The target is stringent starvation protein A from Pseudomonas.

Target sequence: MSIVNTLTIFSDSTCYRSHIVRLVLAEKAIDARILDVAVPANARLMSQFGSTMQAPALAERDLALHEVDMVAEYLEERHPHPALLPTNTTPRANARMLARRIHRELYPLLDAAQAGSIEARKELASTLLELAPLFEQKQFFMSDTLSIADCTLAPLLWRVKSSGINLTKVRGLAGYCERMFSRPAFIASLTEQEQKLA

Starting minibinder sequence: GLSKEEALAAYKKFAAQKDFGFFSSLGLENILLKLFEADPDGELSKEALKELKERAKAYADMLDDDDDDDDSSSYVRDVYKFYKFLKKQ

Computed backbone of the complex, before any changes:
Amino acid sequence: MSIVNTLTIFSDSTCYRSHIVRLVLAEKAIDARILDVAVPANARLMSQFGSTMQAPALAERDLALHEVDMVAEYLEERHPHPALLPTNTTPRANARMLARRIHRELYPLLDAAQAGSIEARKELASTLLELAPLFEQKQFFMSDTLSIADCTLAPLLWRVKSSGINLTKVRGLAGYCERMFSRPAFIASLTEQEQKLA
Amino acid sequence: GLSKEEALAAYKKFAAQKDFGFFSSLGLENILLKLFEADPDGELSKEALKELKERAKAYADMLDDDDDDDDSSSYVRDVYKFYKFLKKQ
Repeated sequence: MSIVNTLTIFSDSTCYRSHIVRLVLAEKAIDARILDVAVPANARLMSQFGSTMQAPALAERDLALHEVDMVAEYLEERHPHPALLPTNTTPRANARMLARRIHRELYPLLDAAQAGSIEARKELASTLLELAPLFEQKQFFMSDTLSIADCTLAPLLWRVKSSGINLTKVRGLAGYCERMFSRPAFIASLTEQEQKLA
Repeated sequence: GLSKEEALAAYKKFAAQKDFGFFSSLGLENILLKLFEADPDGELSKEALKELKERAKAYADMLDDDDDDDDSSSYVRDVYKFYKFLKKQ
């Protein structure tokens, strides 16, 4: 039976799912203890909450959660301000759907491209190019306000260069990347290893 | 020419046939409506061709080197097929 008194986030220093959670923490200015699971003592502490626990994971008192979307949702509910979801029901549902589709449709392409798939790299590139005009119309992803969808997308865009995809000349996306990557919260969310992906 | 409502309806029929993923479908909708506005008569004008060529070039620029012209041509060909499908409506 493991109990921690301080909000604790178990994080993998290169994992995009952990990066999403670290970005949510930073955007909400949540003072949390972030423990790198590459350190064996931290991995052992995480496992004390359950054999299926994987980073990113959250522990607070008798609560233990994992799965990136569950952790992010808990953080939004526990610390509602600044909000990463709109108040009104319909745009709130749309932001959640957008974030979930990024996880389901874009990150698998990134994973496959990083594993060497030429076809996944090409599909990811064409999909991002097709989305680019949307970022000319709104300051953030389909919204003028930052949401969980942006916190989900920005870590992906940070990583595409390592897959051979260059966004610097893509109108709309280049500006969006600059807006997101220059945010103090985004900078604070990066580990030393992730900073090298620039 | 077609209204924006009719163009959106035609796009949805085309996207269903092509089996696009959600984000590709969403992005293409916006691009193709821009092409439709640039060419309201439904003919492939010089302005529409310029937009298609700019998209093909942007795609090639995203991929850093010798990804060949087939990939750029495939992207342009898919957009052009939708434009022709739209003209049939």

All structures and binding outcomes described here are computed predictions, and none has been tested by experiment.

The first mutant combines L26N, R55A and Y59F, and its modelled binding moves downward relative to the starting design. In that design, binder L26 on helix 2 rests against the target's hydrophobic L131, L134 and M142. On helix 3, R55 grazes target L129 and P133, while Y59 lies on target A125, S126 and L129. The mutant cannot be placed reliably, so its contacts are unknown. A polar asparagine plausibly suits the greasy patch poorly, but any of the three mutations could be responsible. The starting design remains the current lead.

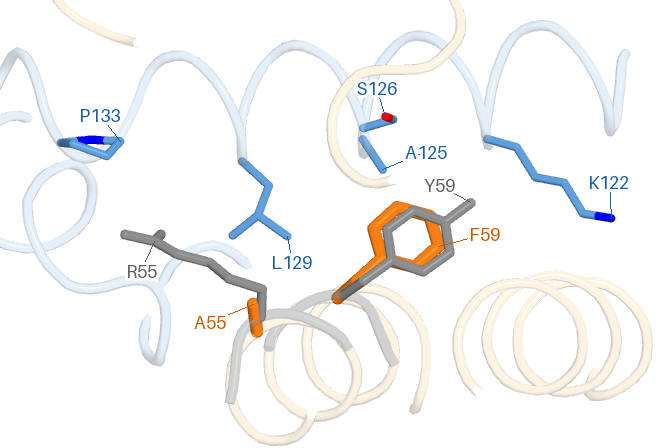
Y59F and R55A near target K122, A125, S126, L129 and P133, with old side chains in gray, new ones in orange and target residues in blue. Here and below, any dashes link polar atoms that lie close in one sampled model; the description keeps to bonds found in a majority of the models.

As long as L28M, D61S and L63I are included, the binder is expected to track the current lead closely. M28 meets target E130 more lightly than the leucine does, S61 settles against target K169, and I63 preserves the packing on target R121 and A125. Elsewhere, binder F23 gains packing and a backbone hydrogen bond with target E105, while binder Y75 leaves target E130. These shifts seem to offset one another, and the mutations are not kept.

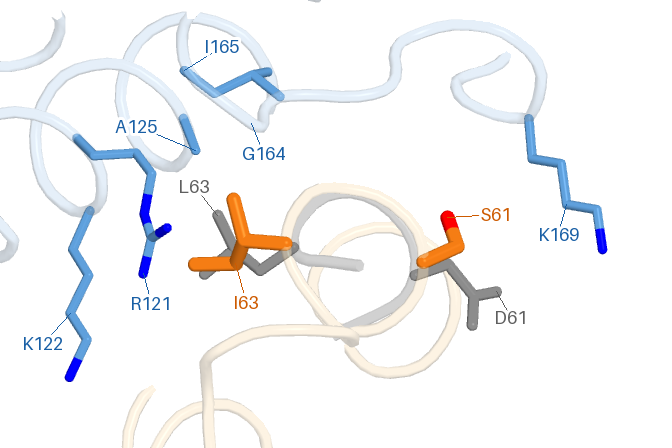
L63I and D61S with target R121, K122, A125, G164, I165 and K169.

When L26A and R55Y are put into the binder, predicted affinity for the target falls. Again no dependable bound structure emerges. Alanine may be too short to cover the patch beneath binder L26, but both mutants that alter this leucine also replace binder R55, so the two positions cannot be separated. The current lead stands.

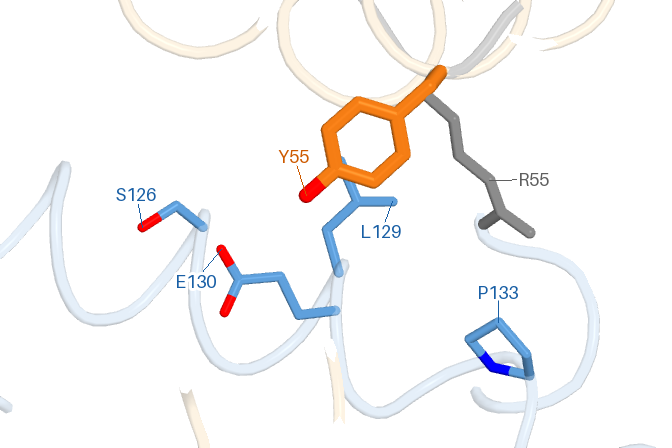
R55Y beside target S126, L129, E130 and P133.

Once Y59R is in the sequence, computed affinity is essentially unchanged. The arginine gives up the tyrosine's packing on target A125, but still lies against target L129 and forms a hydrogen bond to S126. Target K122 also gains packing from binder L63 and a salt bridge with binder D68. A long side chain with a polar tip can apparently stand in for the ring, though without advantage, and tyrosine is retained.

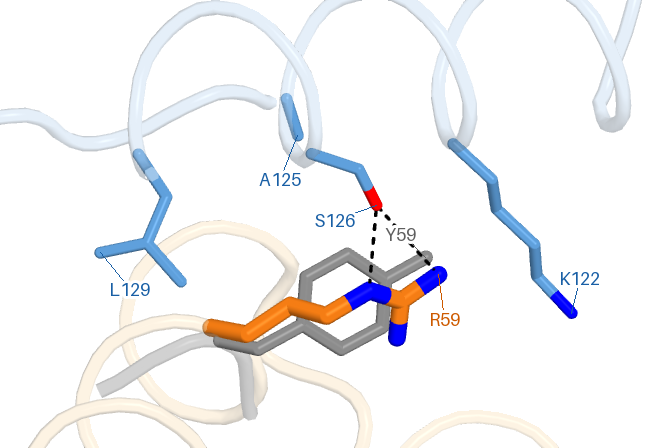
Y59R facing target K122, A125, S126 and L129.

With L63F and D67Y in place, predicted binding rises. Both lie in the binder loop after helix 3. F63 presents a broader surface to the same target residues, R121 and A125, whereas position 67 has no lasting contact before or after. Binder D64 gains a hydrogen bond to target N166 and binder F23 engages target E105, although binder L28 leaves target E130. Fuller packing by the ring or a less acidic loop could explain the gain. Neither mutation is tested alone, and both pass into the current lead.

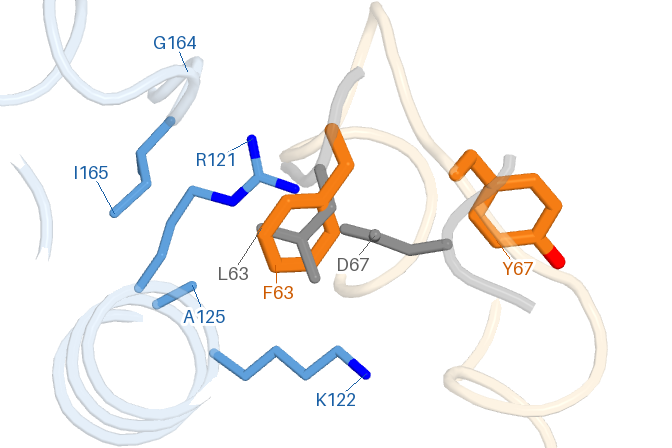
L63F and D67Y with target R121, K122, A125, G164 and I165.

After N30Q, E51D and S74P, modelled binding moves sharply upward. On helix 2, the light contacts of position 30 shift from target E130 and L134 to P133, L134 and Q137. On helix 3, D51 forms a salt bridge with target R171, where the longer glutamate has no stable partner. Position 74 stays clear of the target, but a proline at the start of helix 4 may steady the backbone. Binder S24 and L28 also re-engage target E130, while the backbone hydrogen bonds from binder F22 and F23 to target E105 disappear. The salt bridge is an attractive explanation, yet the gain belongs to the set, and all three are carried forward.

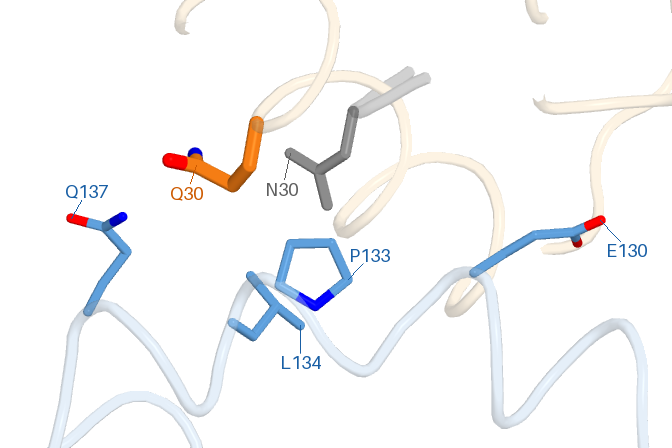
N30Q near target E130, P133, L134 and Q137.

As long as it carries F22R, the binder is predicted to fall far short of the current lead. F22, on helix 2, lies against target L98 and R101, whereas the arginine only brushes target R101 and E105. The salt bridge from binder D65 to target R121 is lost too, as is the hydrogen bond from binder S73 to target E130. The likely cost is the exchange of hydrophobic packing for a positive charge beside a target arginine. Phenylalanine stays.

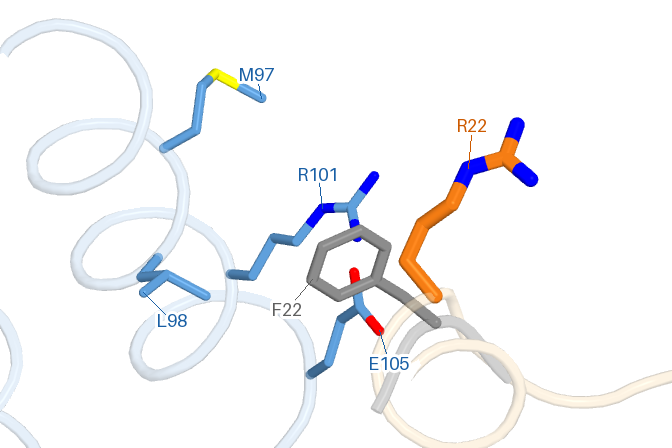
F22R with target M97, L98, R101 and E105.

When L26V is introduced, predicted affinity holds. Leucine reaches target L134 and M142, while the shorter valine only skims L134, and contact with target L98 passes from binder F22 to F23. The full reach of leucine thus appears dispensable, at least when a branched hydrophobic residue replaces it. The current lead keeps L26.

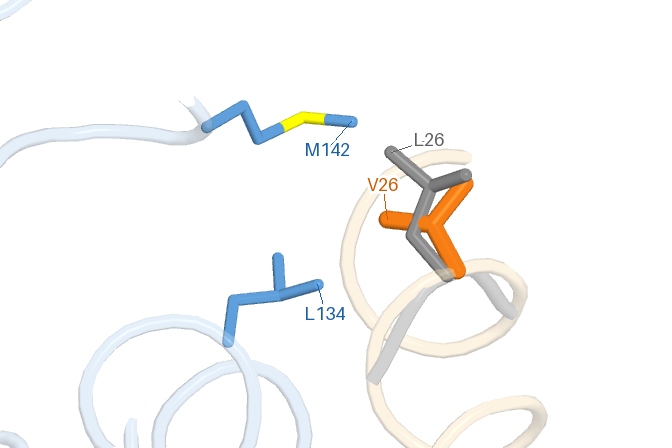
L26V beside target L134 and M142.

Once F22H, F23A and D65S are in the sequence, expected affinity is much lower. In the current lead, F23 sits among target R101, I102, L106, L131 and F141, F22 covers target L98 and R101, and D65 in the loop pairs with target R121. The mutant has no trustworthy binding geometry. Removing the ring from the hydrophobic pocket around binder F23 is probably costly, although its share cannot be isolated. All three mutations are discarded.

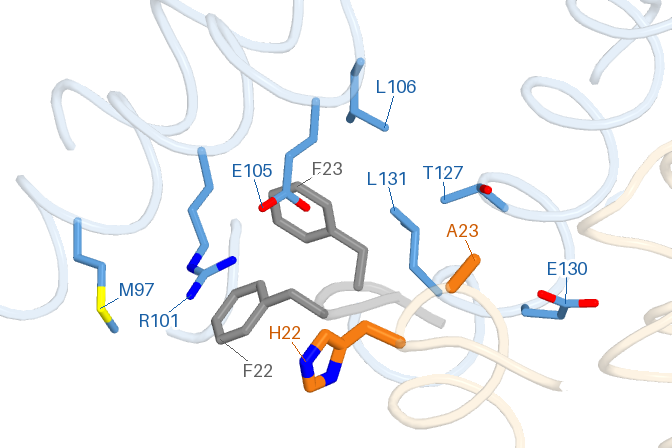
F23A and F22H, with the mutant laid onto the earlier design's pose, among target M97, R101, E105, L106, T127, E130 and L131.

With S24A in place, computed binding stays level. The serine on helix 2 both touches target E130 and donates a hydrogen bond to it, and alanine preserves only the packing. The bond seems to add little, perhaps because water can satisfy the carboxylate equally well. The mutation is not adopted.

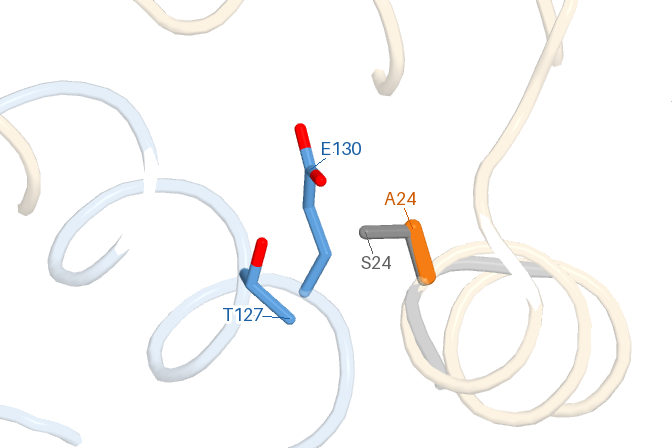
S24A next to target T127 and E130.

Modelled binding after A58K moves steeply downward. Alanine and lysine alike make only glancing contact from helix 3 with target L129 and K169, so the contacts do not explain the loss. Crowding or repulsion from target K169 is possible, and the current lead retains alanine.

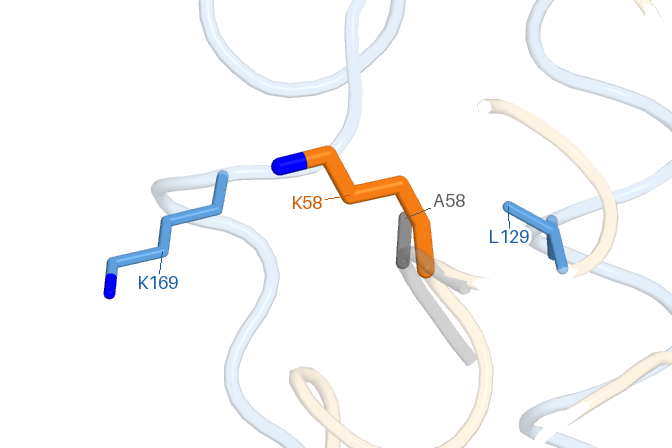
A58K with target L129 and K169.

As long as G27M is included, the binder is expected to underperform the current lead by a wide margin. The glycine on helix 2 just touches target E130, L131, P133 and L134. Methionine presses against all of these except P133, and new contacts appear at binder F22, A58 and Y59. However, binder F22, S24 and L26 lose their packing on target L98, E130 and L134, respectively. A bulky side chain probably unseats a helix that otherwise lies close to the target, so added local contact need not mean a better fit. Glycine is kept.

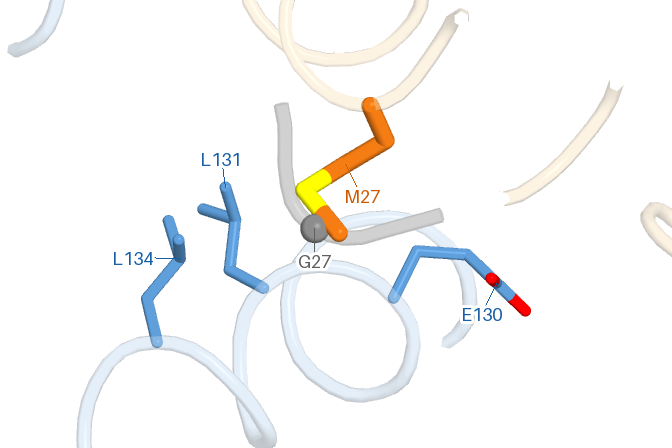
G27M against target E130, L131 and L134.

When V76Y is put into the binder, predicted affinity rises. The valine on helix 4 has no persistent contact with the target. Tyrosine reaches target L129 and E130, lying against both and forming a hydrogen bond to the backbone of L129. Here the extra bulk appears to span an existing gap, with a ring for packing and a hydroxyl suited to a polar backbone group. This mutant becomes the current lead.

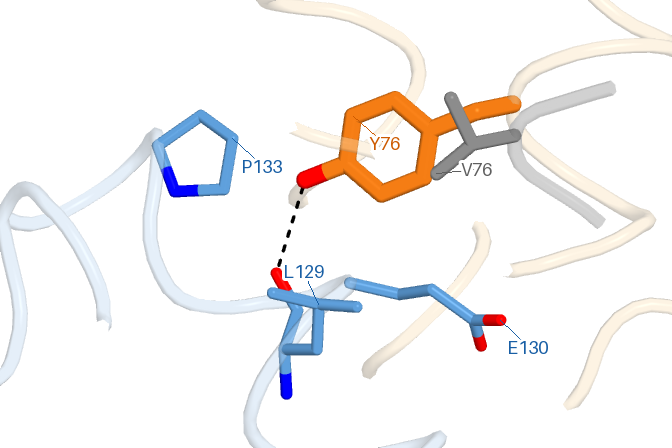
V76Y with target L129, E130 and P133.

Once S73D is in the sequence, computed affinity is higher. The loop serine's hydrogen bond to target E130 gives way to aspartate packing on target L129 and E130, and binder L26 loses contact with target L134. The new carboxylate sits close to that of target E130, which would ordinarily be unfavorable, so the contacts explain the result only in part. Aspartate often stabilizes the beginning of a helix and may do so for helix 4. S73D joins the current lead.

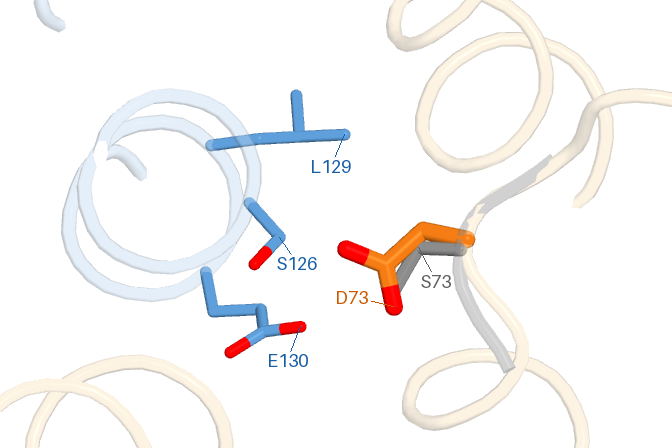
S73D near target S126, L129 and E130.

With D66V in place, predicted binding falls steeply. The loop aspartate has no regular target partner, and valine makes only marginal contact with target R121, K122, A125 and G164. Binder F23 gains target T127, but binder L28, R55 and D61 lose their packing on target E130, R171 and K169, respectively. The aspartate may shape the loop or complement the nearby basic residues from a distance, and it is retained.

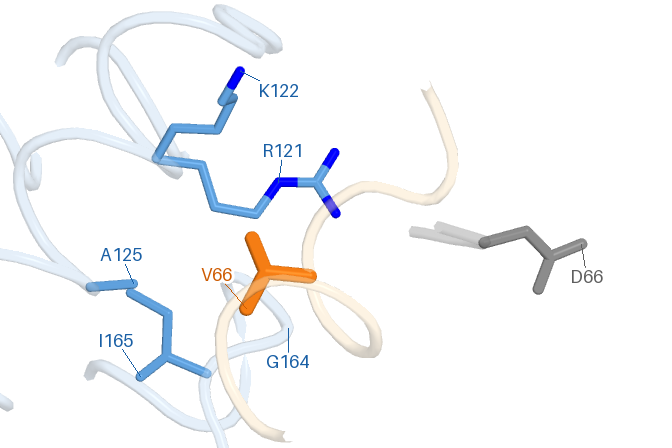
D66V, with the old binder laid onto the new pose, near target R121, K122, A125, G164 and I165.

After F22E, G27K and L28Y, modelled binding moves far below that of the current lead. No reliable complex is obtained to compare with the old packing of binder F22 on target M97, L98 and R101, or of binder L28 on target E130. The result agrees with the earlier single mutants that remove the ring at position 22 or add bulk at position 27, although no one mutation can be blamed here. None is carried forward.

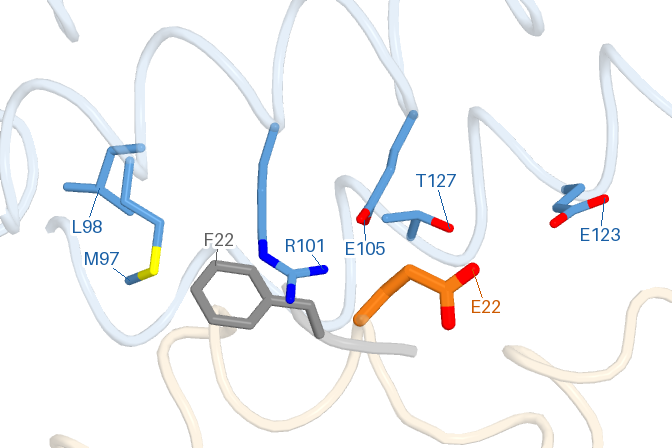
F22E, with the mutant laid onto the earlier design's pose, among target M97, L98, R101, E105, E123 and T127.

As long as Y75F is present, the binder is predicted to trail the current lead. Either ring on helix 4 rests against target E130, while in the mutant binder L28 loses that glutamate and binder L26 regains target L134. The hydroxyl has no identified hydrogen bond to the target, so its apparent value may be indirect, perhaps in positioning neighboring side chains. Tyrosine stays.

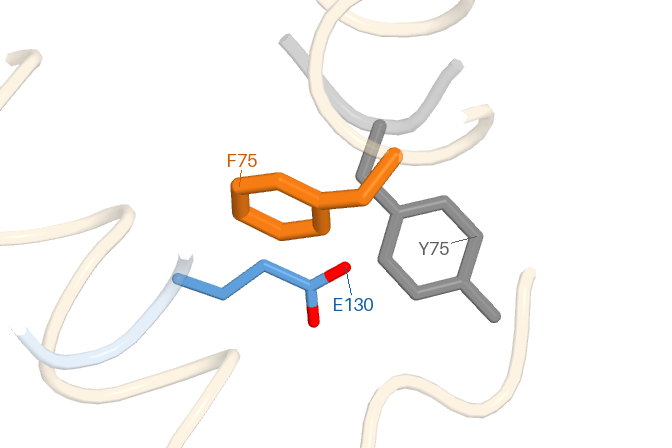
Y75F beside target E130.

When K34T is introduced, expected affinity falls. The lysine on helix 2 forms a salt bridge with target E136, whereas the short, neutral threonine makes no sustained contact. Loss of this charge pair is the simplest explanation, and lysine is kept.

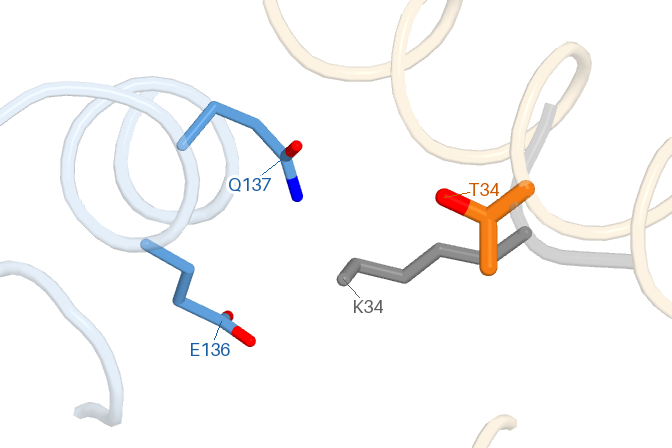
K34T with target E136 and Q137.

The best design overall carries N30Q, E51D, L63F, D67Y, S73D, S74P and V76Y. It is predicted to bind far better than the starting design, and its interface is modelled with confidence.

Final sequence: GLSKEEALAAYKKFAAQKDFGFFSSLGLEQILLKLFEADPDGELSKEALKDLKERAKAYADMFDDDYDDDDSDPYYRDVYKFYKFLKKQ

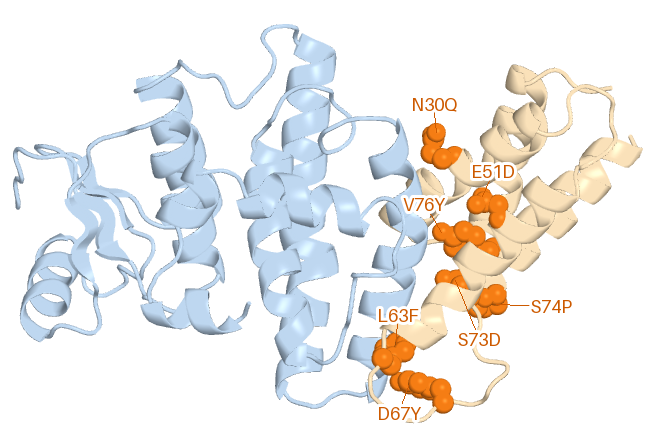
The whole final complex, with the target in pale blue, the binder in pale orange and the side chains that differ from the start as orange spheres.

The predictions favor a binder that lays helix 2 closely along the target's hydrophobic surface, with F22 on target M97, L98 and R101, F23 among target I102, L106, L131 and F141, and glycine at position 27. A second group of large side chains, binder Y59, M62, F63, Y67, Y75 and Y76, covers the target helix from R121 to E130. Within it, tyrosine is preferred to phenylalanine at 75 and to valine at 76, and M62 adds a backbone hydrogen bond with target N166. Complementary charges surround this packing, with binder K34 and R55 pairing with target E136, binder D51 and E54 with target R171, and binder D65 with target R121. Aspartate is favored at binder positions 66 and 73, whereas Q30, D51 and P74 are supported only as a set, as are F63 and Y67.

The binder tolerates alanine at 24, valine at 26 and arginine at 59 without predicted gain. The predictions argue against replacing the paired phenylalanines with charged or small residues, placing long side chains at 27 or 58, putting valine at 66, and removing the positive charge at 34.